Substitutions in a nanobody against a Bacillota N-acetyltransferase

A lysine on one strand of this Bacillota N-acetyltransferase stands out in the binding site, because the starting nanobody meets it with both a salt bridge and a backbone hydrogen bond. All structures here are computed, and so are the binding outcomes drawn from them; nothing is measured.

Target: MKDSIIIRTEKEKEYREVENLVRESFWNVYRPGCLEHYVLHQLRKDAAFVPELDFVMEMGEQIIGQNMFMKAEIQADDGRKIPIMTMGPICIAPNLKRKGYGKILLDYSLEQAKELGCGAICMEGNIDFYGKSGYKRDWT

Starting nanobody: EVQLVESGGGLVQTGDSLRLSCAASGSLDGVYSMAWFRQAPGKQRELVARVTRNGNTSYADFAKVRFTISRDTAKQTVYLQMSSLRPEDTAVYYCAVLSIPRDYWGQGTQVTVSS

Computed backbone of the complex, before any changes:
Amino acid sequence: MKDSIIIRTEKEKEYREVENLVRESFWNVYRPGCLEHYVLHQLRKDAAFVPELDFVMEMGEQIIGQNMFMKAEIQADDGRKIPIMTMGPICIAPNLKRKGYGKILLDYSLEQAKELGCGAICMEGNIDFYGKSGYKRDWT
Amino acid sequence: EVQLVESGGGLVQTGDSLRLSCAASGSLDGVYSMAWFRQAPGKQRELVARVTRNGNTSYADFAKVRFTISRDTAKQTVYLQMSSLRPEDTAVYYCAVLSIPRDYWGQGTQVTVSS
Repeated sequence: MKDSIIIRTEKEKEYREVENLVRESFWNVYRPGCLEHYVLHQLRKDAAFVPELDFVMEMGEQIIGQNMFMKAEIQADDGRKIPIMTMGPICIAPNLKRKGYGKILLDYSLEQAKELGCGAICMEGNIDFYGKSGYKRDWT
Repeated sequence: EVQLVESGGGLVQTGDSLRLSCAASGSLDGVYSMAWFRQAPGKQRELVARVTRNGNTSYADFAKVRFTISRDTAKQTVYLQMSSLRPEDTAVYYCAVLSIPRDYWGQGTQVTVSS
């Protein structure tokens, strides 16, 4: 049988394994070393963290990917605070990059966020970069 | 519309146990977690433990061995069982319902652990 791809929510017992995946995926990408795994460790403790949108991707029984969401707000021109979510960081194991797994995880994650009533998602980095993922929501 | 009432705090000695309770009034719809946070004087509020609507729990590192979160779904009540209390556990403990789009917070209950 072929190994199946499964996306599910992260379990607490997997926190260290997932942090190691993030550390390996971002090592020296943005700076010497890596901070993203430390940031992930802290974000899980934040009230804005959404456990139901904290995903791991398994292949066979190995965790090969991770994505997560946080609650956030933007301020409308009239001063109203509009609820949104931020997504990311998203990662795939370095040896499995550029094989389509990232898109599978991204598409699943966005569909799940929509099902939970998320009206808008902001991806880390600039909007033009993440807006090319095929997700579009007008937030007014 | 959701109101949270904490109880069970107080003054205890090192090594004692305490059980905190928090009852939510009003309707809780959709996806949410119930959680305990604490804030000691001069420190930032920090997560102690969280339980999702489906019963999945998670704990801060300092709480993993000594504290247990549980809930009674029918009563919309969350509990924090604290064991082997230490002076560094002294803080105001807050109950929270963490939901989409907004969170609800209780007023807090003081826990003081003397040496």

Numbering is sequential along each chain and follows no antibody scheme. Target residues are marked as such, and all others are the nanobody's. Each mutant is made from and compared with the current lead, which at first is the starting nanobody.

1. Do D29→E and Y32→N, both in CDR1, bring about stronger binding? Prediction: yes, stronger binding results. Position 29 has no steady contact before or after, and position 32 only grazes target E52 as either tyrosine or asparagine. The contacts do not explain the gain, and neither substitution can be credited alone. Both carry forward into the new lead.

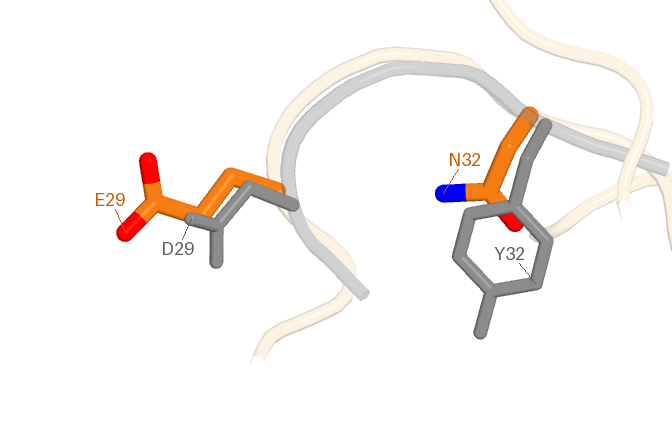
D29→E and Y32→N, with old side chains gray and new ones orange; target residues, blue in other close-ups, are too distant to be drawn. Dashes in these pictures mark polar contacts in a single prediction; only those that persist from model to model count as bonds in the text.

2. Good or bad for binding: S58→T in CDR2 with S99→G in CDR3? Prediction: good. S58 only brushes target E12 and Y15, whereas T58 hydrogen-bonds to target Y15 and packs against it, plausibly helped by its extra methyl group. G99 keeps the backbone hydrogen bond to target K71. Elsewhere, R50 trades hydrogen bonds to the backbone of target D46 and F49 for one to that of target R44, and P101 leaves target P83. Either substitution may contribute, and both are kept.

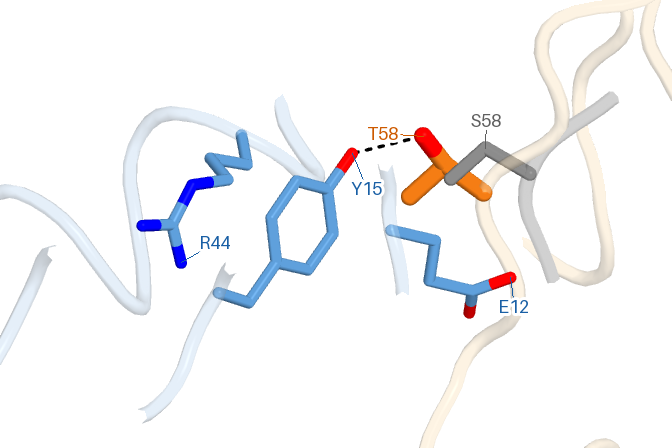
S58→T with target E12, Y15 and R44.

3. After L98→V and I100→Y in CDR3, does binding go down? Prediction: yes, steeply. In the current lead, L98 rests on target A47 and I100 on target M85. The mutant has no reliable bound pose, so its contacts cannot be read. One hydrophobic side chain shortens while the other grows, and this pair alone cannot show which matters.

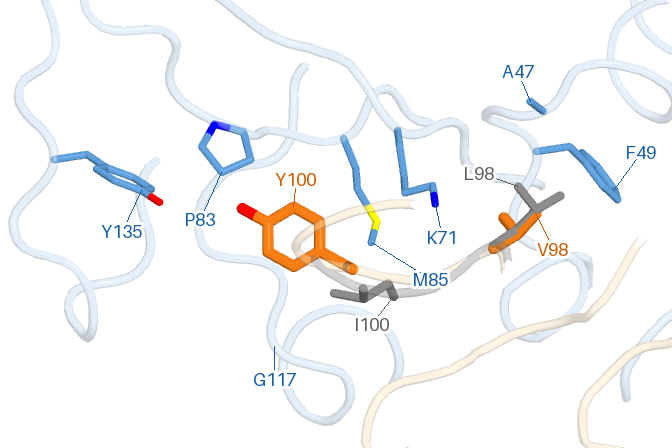
L98→V and I100→Y laid onto the lead's pose, with target A47, F49, K71, P83, M85, G117 and Y135.

4. Would L28→F in CDR1 and T52→S in CDR2 make the binder better? Prediction: probably not; it looks worse. Position 28 makes no lasting contact in either form. T52 packs against the ring of target P51, while S52 only skims target P51 and E52. The missing methyl group is a likely cost, though F28 may share the blame. P101 regains target P83 without rescuing the mutant.

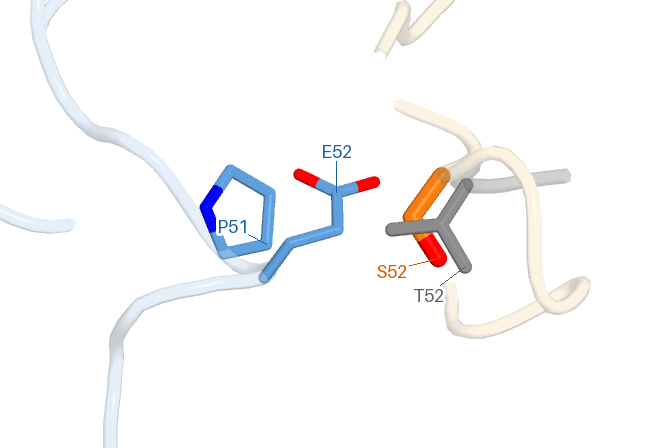
T52→S with target P51 and E52.

5. Does L98→V by itself strengthen binding? Prediction: no, binding weakens greatly. L98 sits against target A47, and with valine the model cannot settle on a pose. Valine is also hydrophobic, but it is shorter and branches nearer the backbone, so reach or shape probably matters. This substitution is enough to account for mutant 3, leaving the effect of I100→Y unknown.

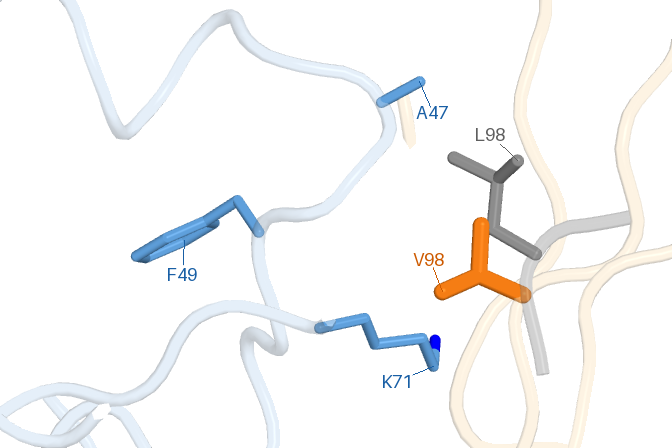
L98→V with target A47, F49 and K71.

6. Good or bad for binding: S33→V in CDR1 with N56→Q in CDR2? Prediction: bad. V33 packs on target P51, which serine hardly reaches, and P101 picks up target P83. However, N56 hydrogen-bonds to the backbone of target E10, and the longer Q56 loses that bond. A displaced amide may outweigh the added packing, although the substitutions are not tested separately.

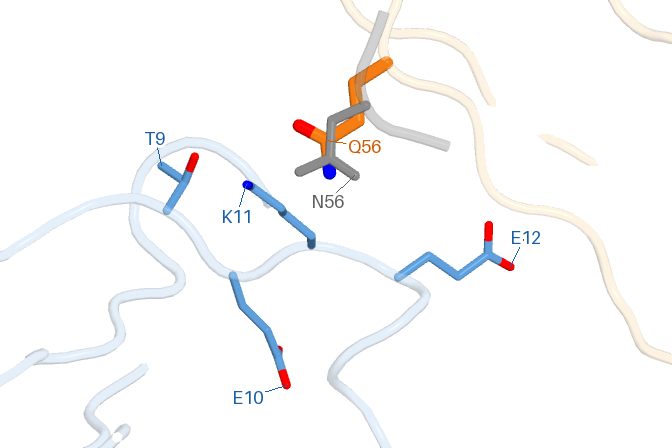
N56→Q with target T9, E10, K11 and E12.

7. With Y59→N in CDR2 and G99→H in CDR3, does binding fall? Prediction: yes, it falls. The backbone of Y59 hydrogen-bonds to target E12, which N59 scarcely contacts. H99 retains the backbone bond to target K71 but adds bulk where glycine has none. Either the lost bond or crowding could be responsible, and renewed packing of P101 on target P83 does not compensate.

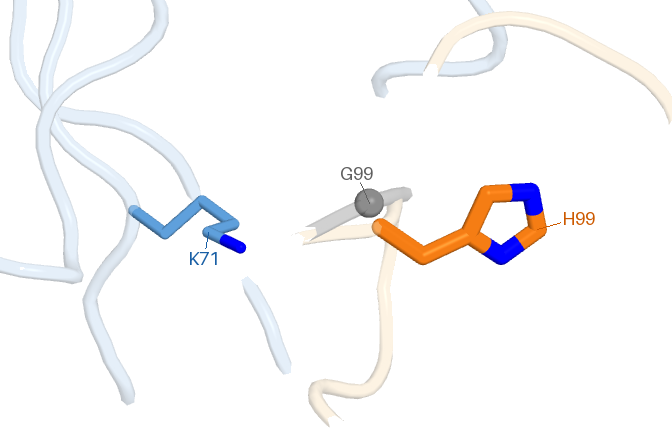
G99→H with target K71.

8. Would V31→A in CDR1 and G99→N improve the binder? Prediction: probably not; it looks worse. A31 still packs against target E52 and L116, though with less side chain than valine, and N99 keeps the backbone bond to target K71. Farther away, T58 stops packing on target Y15 while P101 gains target P83. This may reflect a subtly different seating, caused by either substitution.

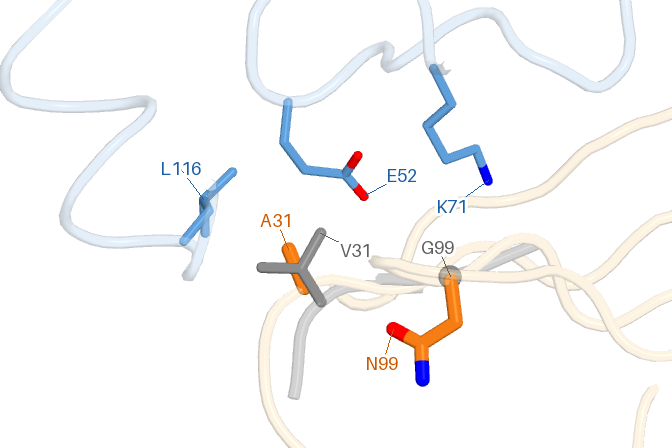
V31→A and G99→N with target E52, K71 and L116.

9. Does G99→L alone give stronger binding? Prediction: no, binding is far weaker. The backbone bond to target K71 survives and P101 gains target P83, so the contacts do not explain the drop. Glycine may allow a tight fit or a loop shape that larger residues disturb, an inference consistent with the serine, histidine and asparagine versions.

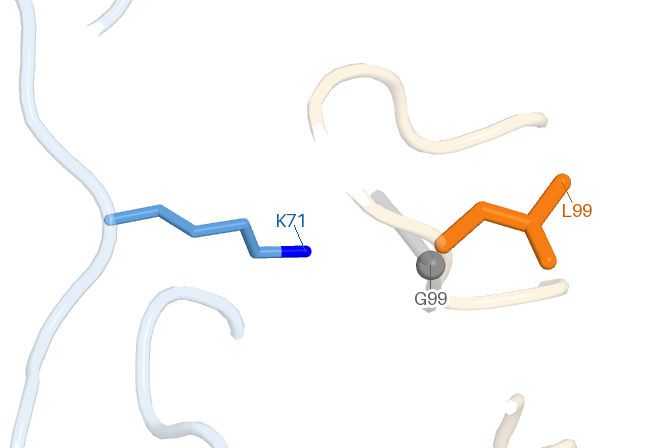
G99→L with target K71.

10. Good or bad for binding: N32→Y with T52→S? Prediction: bad. N32 only grazes target E52, whereas the restored tyrosine packs on target V50, P51, E52 and K71 and hydrogen-bonds to that lysine. S52 again loses threonine's packing on target P51. Both mutants carrying S52 fare worse, which casts suspicion on it without isolating it. Extra contacts do not guarantee a better prediction.

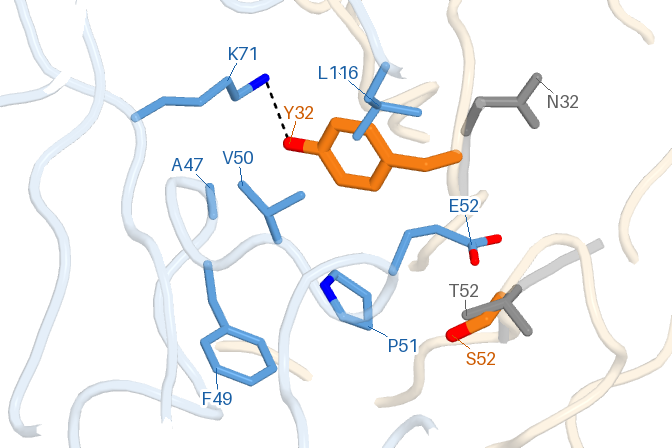
N32→Y and T52→S with target A47, F49, V50, P51, E52, K71 and L116.

11. After P101→F in CDR3, does binding decline? Prediction: no, it rises instead. P101 has no steady contact in the current lead, while F101 packs on target G117. Glycine has no side chain, so a flat aromatic ring can lie close to its backbone, which probably explains the gain. F101 carries forward into the new lead.

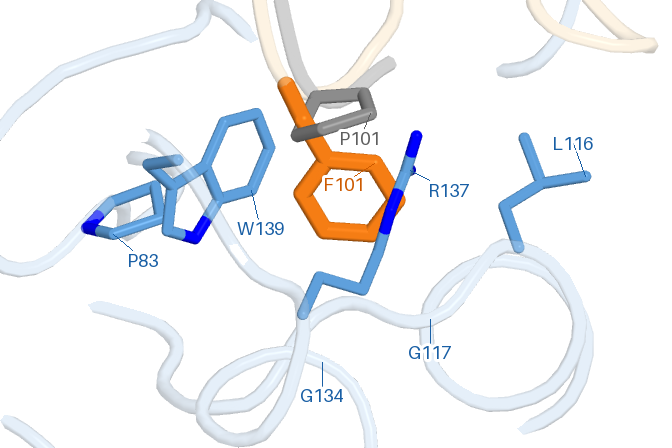
P101→F with target P83, L116, G117, G134, R137 and W139.

12. Would F101→D make the binder better? Prediction: probably not; it looks much worse. Aspartate gives up the packing on target G117 and only brushes target P83. A small charged group seems ill suited to this nonpolar spot. The losses also spread: N56 and T57 lose hydrogen bonds to target E10 and E12, respectively, and N32 replaces V31 against target E52.

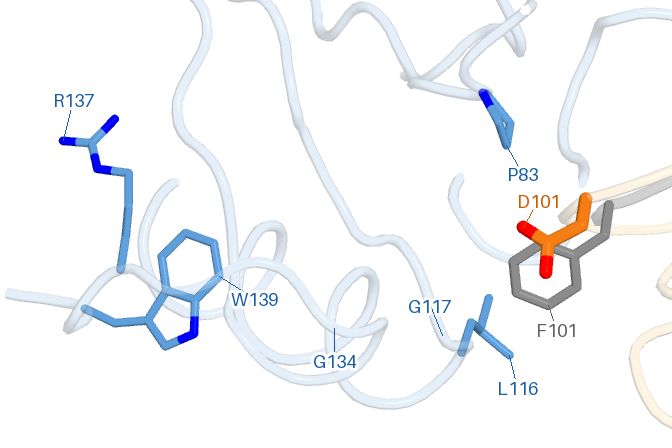
F101→D with target P83, L116, G117, G134, R137 and W139.

13. Does Y59→W bring about stronger binding? Prediction: no; binding roughly matches the current lead. W59 packs against target E12 in place of the backbone hydrogen bond, and T57 loses its own bond to that glutamate. In exchange, K64 forms a salt bridge with target E12 and R50 bonds to the backbone of target D46. Gains and losses appear to cancel, and Y59 stays.

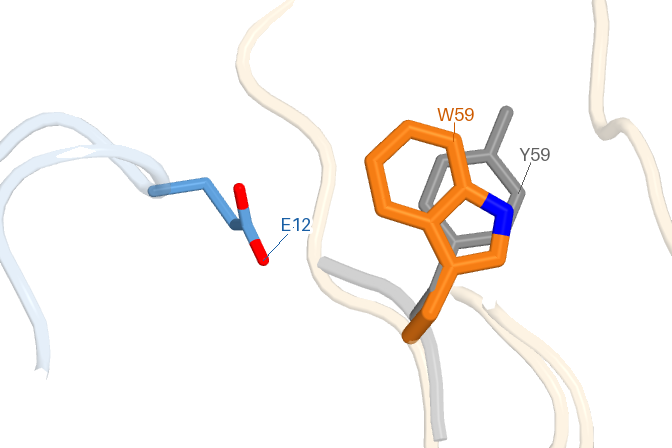
Y59→W with target E12.

14. Good or bad for binding: T57→P in CDR2 with L98→G? Prediction: very bad. T57 hydrogen-bonds to target E12, and proline lacks both its hydroxyl and its backbone NH. Glycine removes the side chain that L98 lays on target A47. No dependable pose emerges. The result fits the sensitivity of position 98 in mutant 5, but P57 may also do harm.

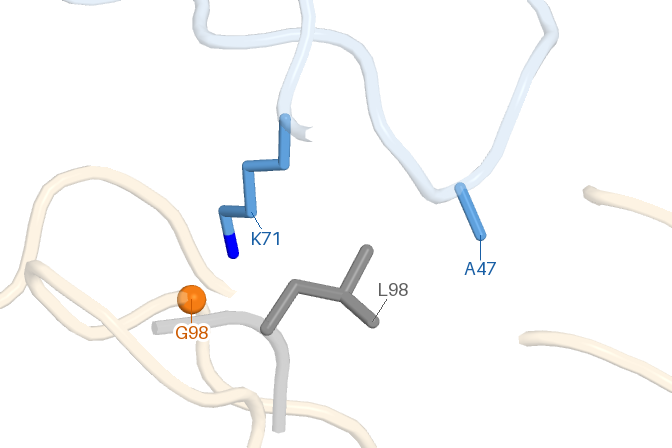
L98→G with target A47 and K71.

15. After N32→L and I100→N, does binding go down? Prediction: yes, sharply. N32 has only a glancing contact with target E52, while I100 packs on target M85. The mutant's placement is too uncertain to give contacts. A polar amide beside methionine is the more obvious chemical mismatch, though L32 cannot be excluded as a cause.

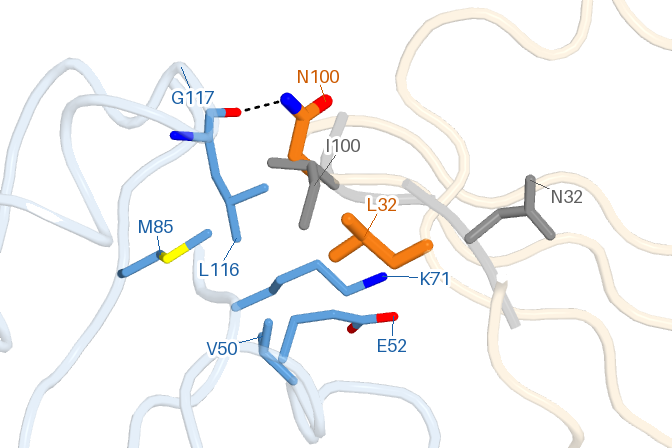
N32→L and I100→N with target V50, E52, K71, M85, L116 and G117.

16. Would Y59→Q with G99→L improve the binder? Prediction: probably not; it looks far worse. Both positions keep their backbone hydrogen bonds, Q59 to target E12 and L99 to target K71, so the contacts offer no explanation. G99→L alone causes a large drop in mutant 9 and probably does so here, revealing little about glutamine.

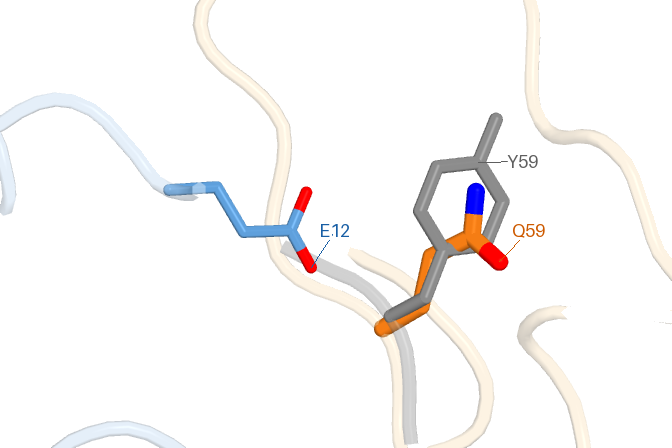
Y59→Q with target E12.

17. Does Y59→H strengthen binding? Prediction: yes, binding is stronger. H59 retains tyrosine's backbone hydrogen bond to target E12 and adds another from its side chain. A ring NH suits a carboxylate, and this combination, which tyrosine, asparagine, tryptophan and glutamine do not show here, probably accounts for the gain. H59 joins the lead.

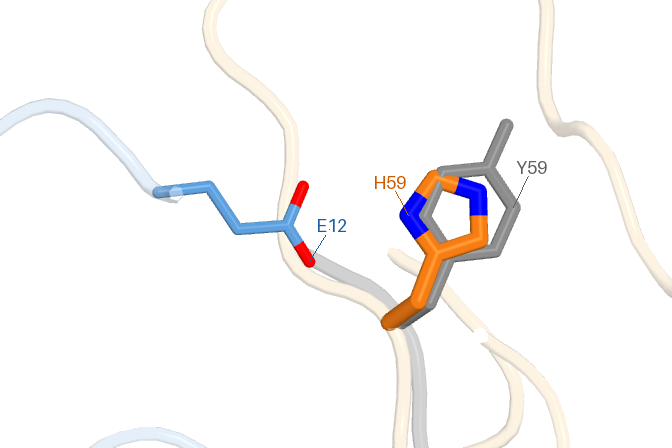
Y59→H with target E12.

18. Good or bad for binding: D103→Y in CDR3? Prediction: very bad. D103 forms a salt bridge with target K71, which neutral tyrosine cannot replace. The nanobody shifts to another pose, where Y103 packs on target C122, M123 and E124 and hydrogen-bonds to the backbone of that glutamate. The charge pair seems to help hold the original pose, and D103 stays.

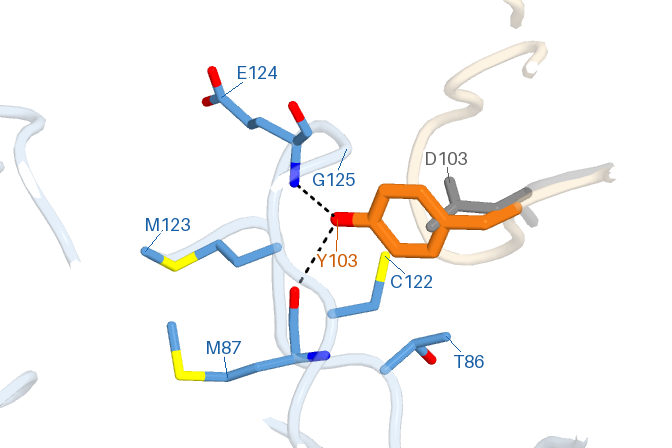
D103→Y with the old binder laid onto the new pose, beside target T86, M87, C122, M123, E124 and G125.

The best design is mutant 17, carrying D29→E, Y32→N, S58→T, Y59→H, S99→G and P101→F. It is predicted to bind far better than the starting nanobody, through a confidently modelled interface.

Final nanobody: EVQLVESGGGLVQTGDSLRLSCAASGSLEGVNSMAWFRQAPGKQRELVARVTRNGNTTHADFAKVRFTISRDTAKQTVYLQMSSLRPEDTAVYYCAVLGIFRDYWGQGTQVTVSS

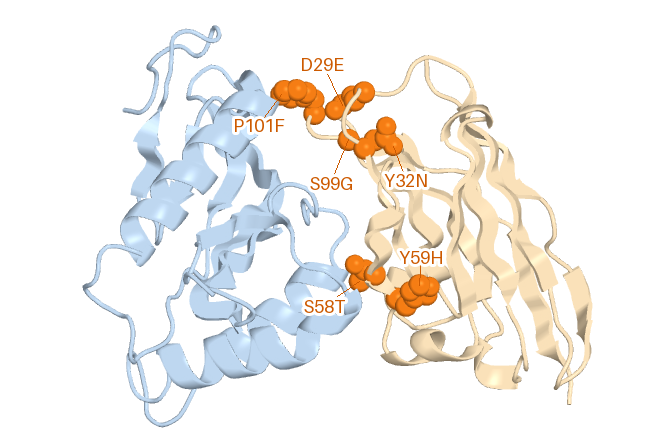
The final complex, with the target pale blue, the nanobody pale orange and side chains that differ from the start as orange spheres.

For this target, the predictions favor a CDR3 with leucine at 98 against target A47, an aromatic ring at 101 on target G117, and glycine at 99 and aspartate at 103 engaging target K71. In CDR2 they favor histidine at 59, hydrogen-bonding to target E12. With less certainty, since these positions change only in pairs, they favor hydrophobic I100 on target M85, T52 on target P51, and the polar N56, T57 and T58 bonding to target E10, E12 and Y15, respectively. Framework residues F37 and W105 also cover target A47, and R50 packs on target F49 and P51, but these go untested. The predictions argue against shortening residue 98, adding bulk at 99, placing a negative charge at 101 or giving up the salt bridge at 103.